Our target is a DUF960 family protein from Mammaliicoccus.

Here is its sequence: MDKYITRRVHNELPLNIQMTLWKMIEMRENDTDNKMPKDYFNIFNLDQKGYTLYVKHKQERPPYEKTWIIPNNISNIPSKVYVIREDDIDCFYFVMLLPNEY

And here is the starting nanobody, numbered sequentially along its chain: ELQLVESGGGLVQAGGSLTVSCAASGFTFSVRNMGWSRQAPGKERELVAYISMRGNTRYEDTVKGRFTISRDNAKNTLYLQMNSLKPEDTAMYYCARGVRSPGGPPYWGQGTQVTVSG

Co-folded model of the target and the binder:
Amino acid sequence: MDKYITRRVHNELPLNIQMTLWKMIEMRENDTDNKMPKDYFNIFNLDQKGYTLYVKHKQERPPYEKTWIIPNNISNIPSKVYVIREDDIDCFYFVMLLPNEY
Amino acid sequence: ELQLVESGGGLVQAGGSLTVSCAASGFTFSVRNMGWSRQAPGKERELVAYISMRGNTRYEDTVKGRFTISRDNAKNTLYLQMNSLKPEDTAMYYCARGVRSPGGPPYWGQGTQVTVSG
């Protein structure tokens, strides 16, 4: 699975959080038993509460939502991140970007 | 805000050449797949050419070998070079973002008219 990030994501989102988002994408993509259609557009809402980060993975069409809970004490992170799927001739890939880049 | 602005259309004789351009703004152009679509009067819009963020290209069969899509990420500009033009290429040509994304809506510009006489 090919993965890309923008310069803004590289500079503004901690690597461990980036890897968590990628793992959530990978788990959804590798779940062959779940027949729910996948949206190209993945929304991640990041909600810091104390030392805990709530990472909500959403799609709109059809609606899907799953939340992971991870420890985190890093402040000043983006509250929302997008991951979009793009199709190429013989493959597909994902791009992680901030909402203002979409 | 997202904008796609096409230019370079006009009247050209059959067998001639023309380049149309699309200026993109309001999003990170370099990470998005882009394309050109066209619509002749009374017909449905059809994808003509596609270029991925990696530079891979695909063409509708009737334009292969005559049309070349390209992009300049430093200028946020998409191009379509059209050679050996035929009257059936007459159409409004639209710059498009997201033409191959499953479930995502494509975004279109206002179009630029290409008219091939003769």

Every structure, and every gain, loss or tie in binding, is computed rather than measured.

## Round 1: P102V

We begin in the binder's CDR3 with P102V, replacing a proline that rests against target Y40 and D87. Predicted binding is essentially unchanged, so the starting design remains the current lead. The valine makes a backbone-to-backbone hydrogen bond with target Y40, which may offset the lost packing.

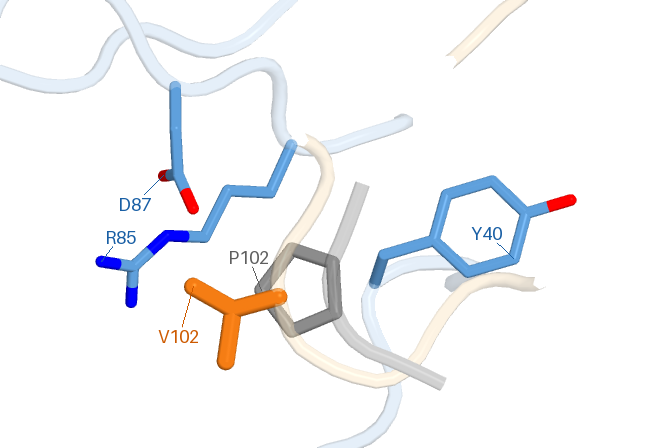
P102V is shown with the old side chain in gray, the new one in orange, and target Y40, R85 and D87 in blue. Throughout, dashed lines are the polar contacts of just the one model drawn; a bond that most other predictions lack is treated as absent in the text.

## Round 2: M53L and R54K

In CDR2, we try M53L and R54K together. The methionine lies against target Y4 and Y93, while the arginine forms a salt bridge with target D2 and a hydrogen bond with Y4.

Computed binding goes up, and both mutations are carried forward. Leucine keeps both tyrosine contacts, and lysine keeps the salt bridge while leaning on Y4, although binder N33 stops packing against target E86. The less flexible leucine may settle more easily against the rings, but we cannot credit either mutation alone.

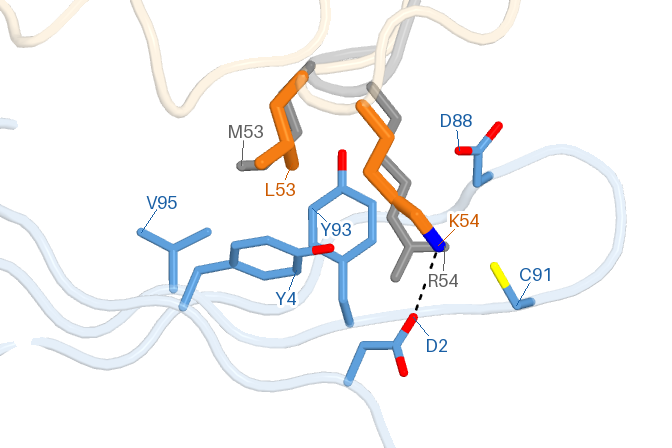
M53L and R54K appear with target D2, Y4 and Y93.

## Round 3: T57F and P102R

Next come T57F and P102R. The CDR2 threonine only grazes target I89, and the proline, in the current lead, contacts target Y40, R85 and D87.

The modelled interaction holds about steady, and we keep neither. Phenylalanine is just as peripheral as threonine, and binder N33 regains its packing with target E86. The arginine finds a salt bridge with target E29 but lies against the positive target R85, so attraction and repulsion may cancel.

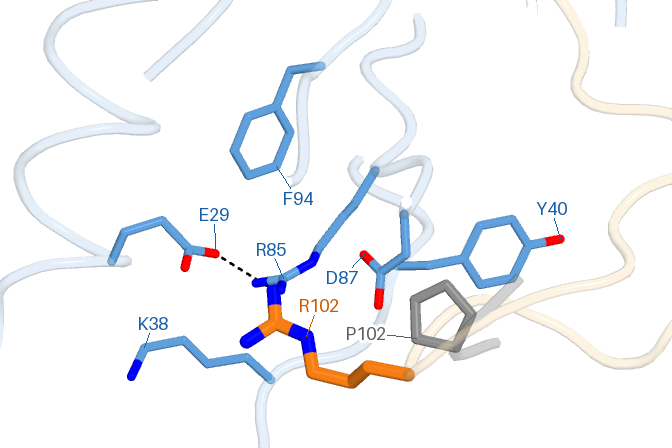
P102R is drawn among target E29, Y40, R85 and D87.

## Round 4: R100G

R100G removes a CDR3 side chain that only brushes target D87, D88 and I89. Predicted binding is weaker, so the arginine stays. Glycine makes no lasting contact, and binder P102 loses its packing against target Y40. Perhaps a positive charge helps near those aspartates even without a salt bridge, or perhaps glycine loosens the loop.

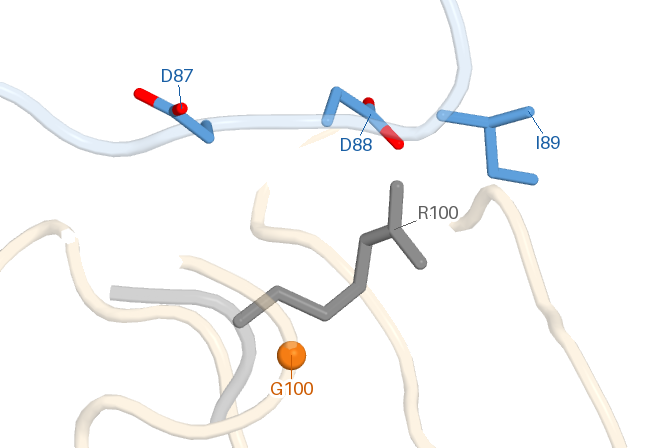
Here is R100G beside target D87, D88 and I89.

## Round 5: L53Y and G103S

Now consider L53Y with G103S. The leucine sits against target Y4 and Y93, and the CDR3 glycine lightly touches target Y40 and R61.

Computed binding drops sharply, and the pair is set aside. The binder can no longer be placed reliably, so we have no new contacts to read. Both residues grow, making crowding plausible, but either could be responsible.

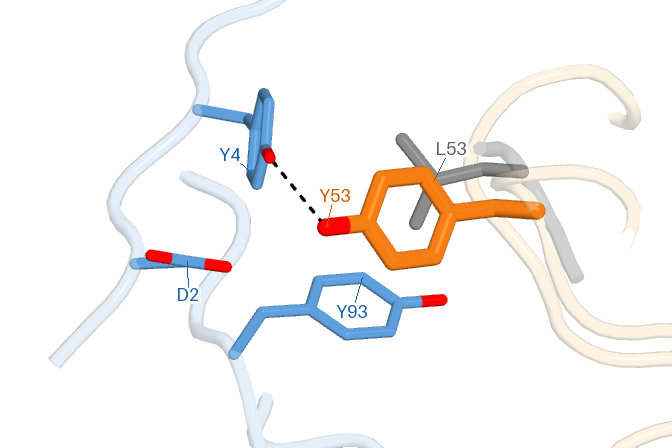
L53Y is shown with target D2, Y4 and Y93.

## Round 6: S52N

S52N lengthens a CDR2 residue that hydrogen-bonds to target D88. The mutation is computed to be unfavorable, and we keep serine. Asparagine still bonds to D88, but binder N56 loses both its hydrogen bond and its packing there. The larger side chain seems to displace a neighbor from their shared partner.

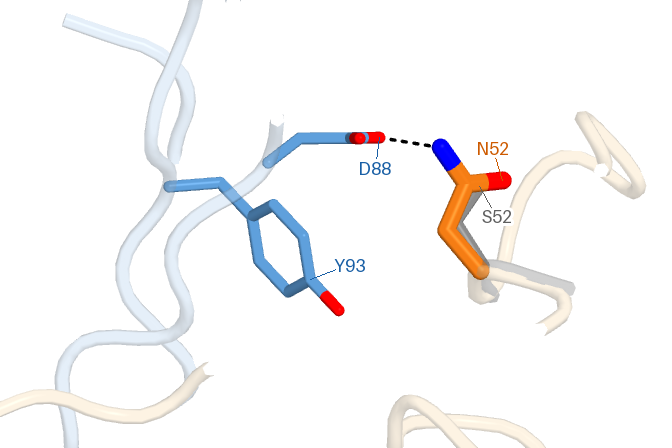
S52N appears beside target D88 and Y93.

## Round 7: R32V

Over in CDR1, R32V replaces an arginine that lies along target I84 and forms a salt bridge with target E86. The modelled interaction gets much weaker, and the current lead stands. No trustworthy arrangement of the complex emerges, but valine presumably lacks both the reach and the charge to do the arginine's job.

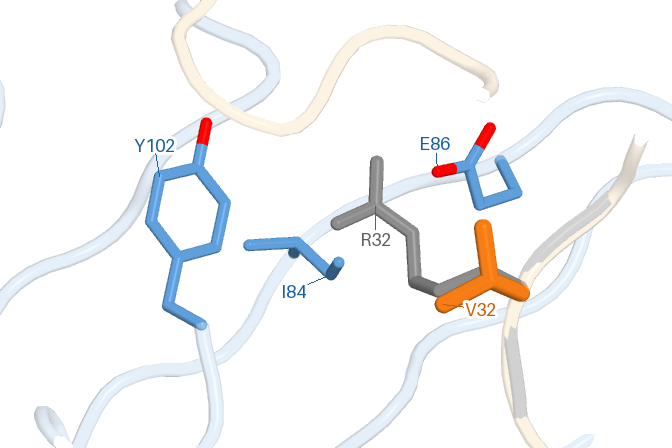
R32V is laid onto the earlier design's pose, with target I84, E86 and Y102.

## Round 8: N33S

One residue along, N33S shortens an asparagine that hydrogen-bonds to target Y93 and the backbone of target D87.

Predicted binding is much stronger, and this becomes the current lead. Serine switches to target E86, bonding through both side-chain and backbone interactions. Elsewhere, binder F27 settles against target Y102, binder L53 gains a backbone hydrogen bond with target Y93, and binder R100 pairs its backbone with that of target D87. Binder Y50 does lose a bond to target D88, but the smaller residue probably lets all three loops seat better.

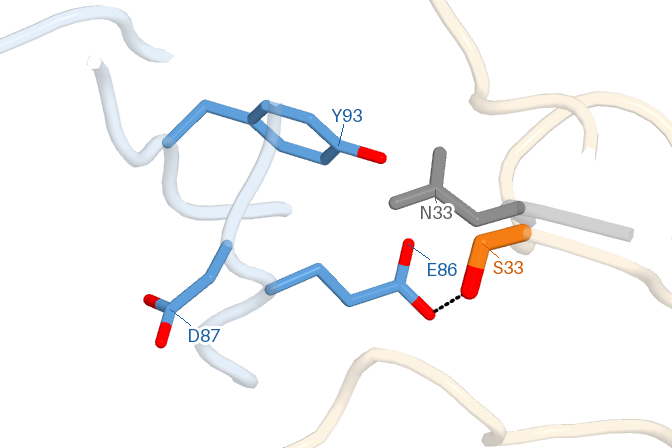
N33S is drawn with target E86, D87 and Y93.

## Round 9: K54F and N56R

Back in CDR2, we combine K54F and N56R. The lysine pairs with target D2 and touches Y4, while the asparagine rests against target D88 and hydrogen-bonds to it.

Predicted binding is greatly reduced, so neither is kept. Phenylalanine contacts target Y4 and Y93, arginine forms salt bridges with target D88 and D90, and binder R58 meets target I89. But the D2 salt bridge is gone, as are binder S52's bond to D88, S33's backbone bond and F27's packing. Those losses apparently outweigh the gains, though we cannot divide the blame.

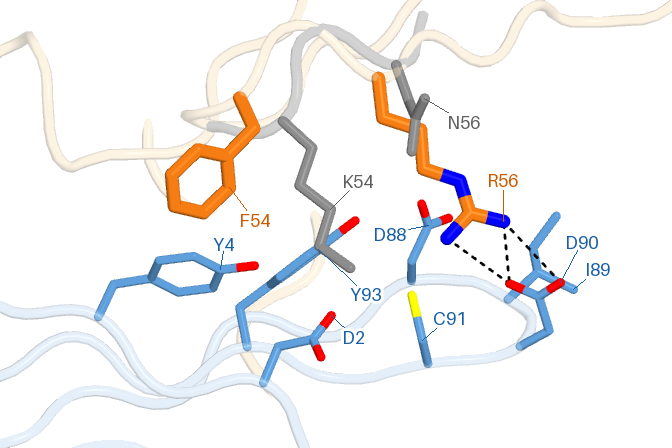
K54F and N56R appear among target D2, Y4, D88, D90 and Y93.

## Round 10: G103A

G103A adds a methyl group where the binder's backbone hydrogen-bonds to target R61. Computed binding goes down steeply, and glycine stays. Alanine loses that bond and only skims target D39 and Y40. Binder Y50 gains bonds to target D88 and I89, but F27's packing and L53's backbone bond disappear. The loop may need a shape that glycine adopts most easily.

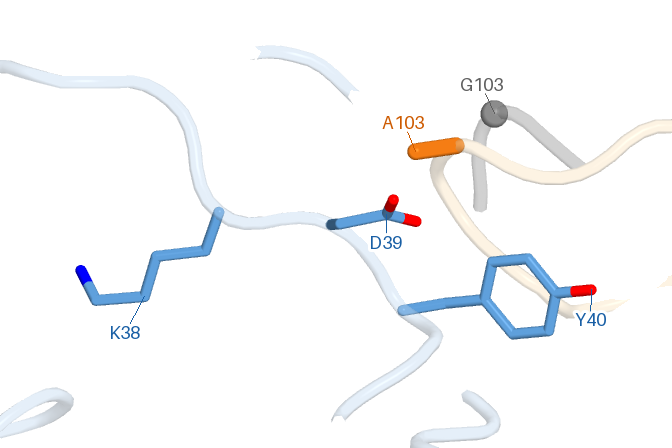
Here is G103A with target K38, D39 and Y40.

## Round 11: G104V

Its neighbor, changed by G104V, has only glancing contact with target Y40 and R61. The mutation is computed to be strongly unfavorable, and we leave it behind.

Valine and binder P105 now press against target Y40, and binder Y50 and S101 bond to the backbone of target D87. Yet the binder loses the F27, L53 and R100 contacts that arrived with N33S. The branched side chain may buy local packing by shifting the whole binder.

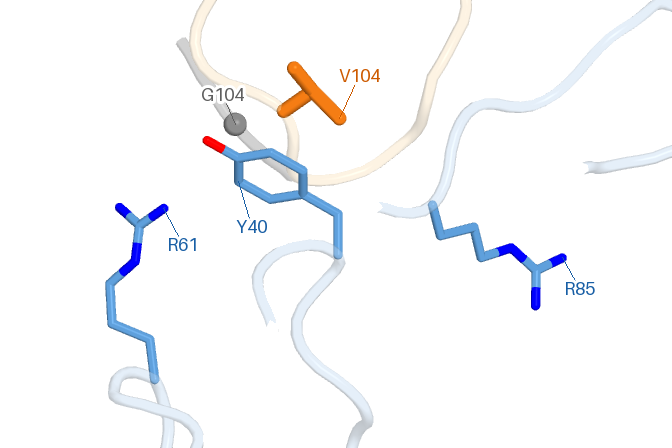
G104V is shown near target Y40, R61 and R85.

## Round 12: N56D

N56D swaps amide for carboxylate at a residue that touches and hydrogen-bonds to target D88. Predicted binding is far weaker, so we retain asparagine. Aspartate cannot donate that side-chain bond and puts negative charge beside D88, making repulsion the likely cause. Binder R58 picks up target I89, while F27's packing and L53's backbone bond are lost again.

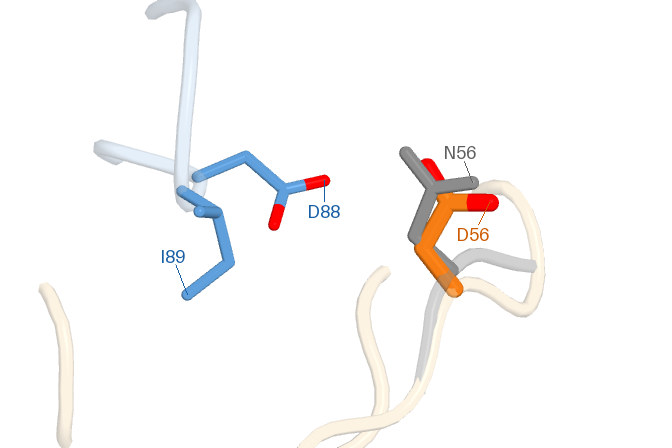
N56D appears next to target D88 and I89.

## Round 13: F27Y

F27Y adds a hydroxyl to the CDR1 ring that rests on target Y102. Computed binding stays about level, and the current lead is unchanged. Tyrosine makes the same contact, which suggests that the ring does the work and the hydroxyl adds little.

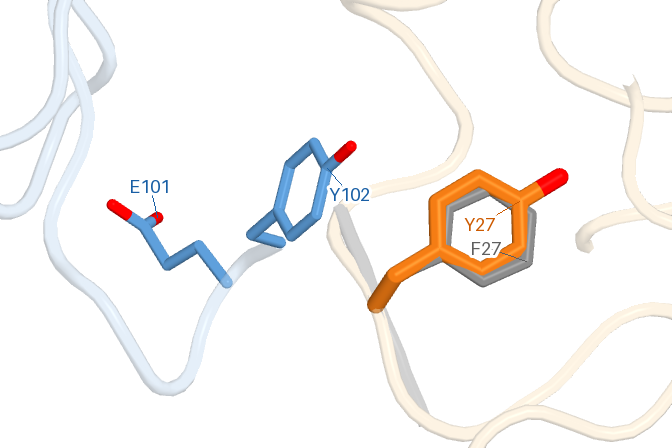
F27Y is drawn with target E101 and Y102.

## Round 14: L53R

With L53R, we change the leucine that nestles against target Y4 and Y93 and has a backbone hydrogen bond with Y93. The modelled interaction weakens dramatically, and leucine stays. The binder's placement is too uncertain to give contacts. A long, charged side chain may fit poorly on a patch that accepts leucine and methionine.

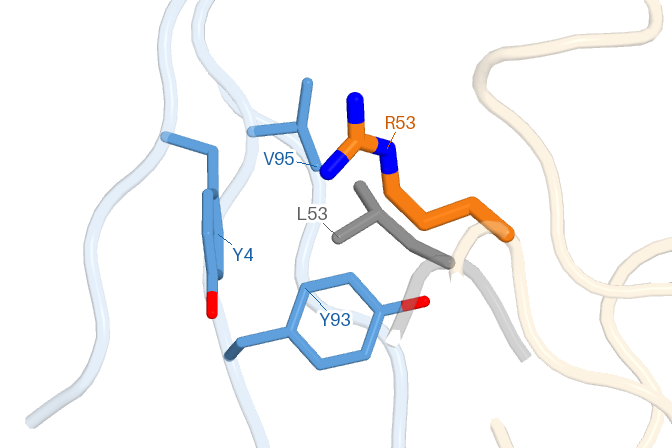
Here is L53R with target Y4, Y93 and V95.

## Round 15: P102Q

P102Q returns us to the proline lying against target Y40 and D87. Predicted binding is reduced, and the mutation is dropped. Glutamine touches and hydrogen-bonds to D87 but leaves Y40. Binder Y50 and R58 gain contacts with target D88 and I89, respectively, while binder L53 and R100 lose hydrogen bonding. Since valine was tolerated in the starting design, the trouble may be glutamine competing with R100 for D87, more than the loss of proline.

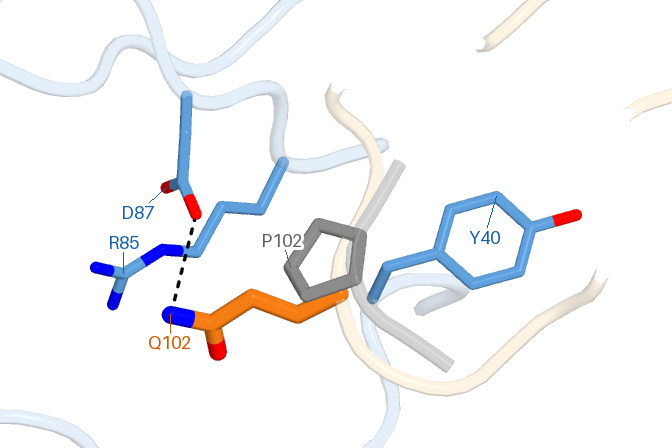
P102Q appears among target Y40, R85 and D87.

## Round 16: S33R and G104L

Now we pair S33R with G104L. The serine hydrogen-bonds to target E86, and the glycine sits at the fringe of target Y40 and R61.

Computed binding goes down, and we adopt neither. Arginine keeps the backbone bond with E86 and reaches the backbone of target D87. Leucine contacts target Y40, F41 and I84, and binder R58 meets target I89. However, binder R100 loses its bonds to D87, and L53 its bond to target Y93. The added bulk may unseat the loops, though the two effects cannot be separated.

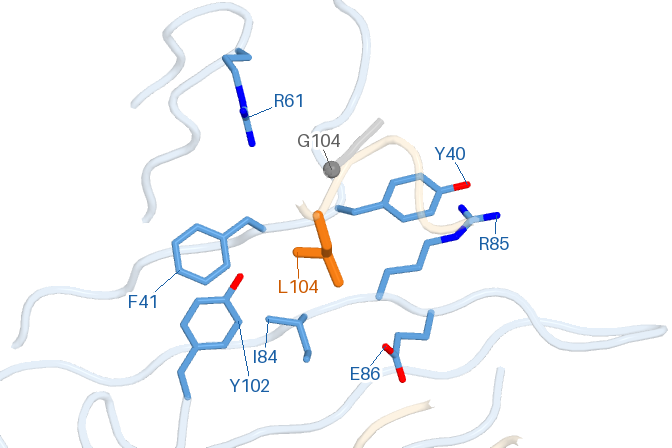
G104L is shown with target Y40, F41, R61 and I84.

## The design and its lessons

The best design overall carries N33S, M53L and R54K. Its interface is modelled with confidence, and its predicted binding is much stronger than at the start.

Here is its sequence: ELQLVESGGGLVQAGGSLTVSCAASGFTFSVRSMGWSRQAPGKERELVAYISLKGNTRYEDTVKGRFTISRDNAKNTLYLQMNSLKPEDTAMYYCARGVRSPGGPPYWGQGTQVTVSG

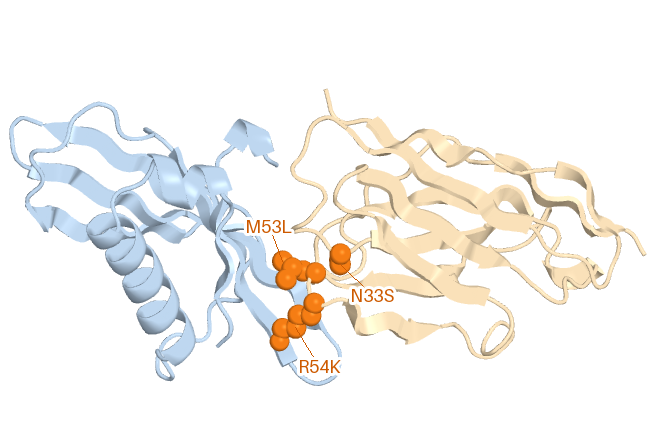
The whole final complex shows the target in pale blue, the binder in pale orange, and the side chains changed by N33S, M53L and R54K as orange spheres.

So what does this target want? Along its acidic stretch, the predictions favor positive charge and compact hydrogen-bond donors: binder R32 and S33 at target E86, binder R100 at target D87, and binder S52 and N56 at target D88.

Around that stretch, they favor a medium-sized nonpolar side chain at binder position 53 against target Y4 and Y93, a positive one at 54 near target D2, and an aromatic ring at 27 against target Y102. Binder T28, V31 and R97 also make contacts but are untested. In CDR3, binder position 102 tolerates some change, while glycine is preferred at 103 and 104.

The predictions argue against negative charge beside target D88, removing the binder's arginine at 32 or 100, placing arginine at 53, and adding bulk at 52, 103 or 104. Above all, they favor side chains that let the three loops sit well together, since a new local contact often comes with losses elsewhere.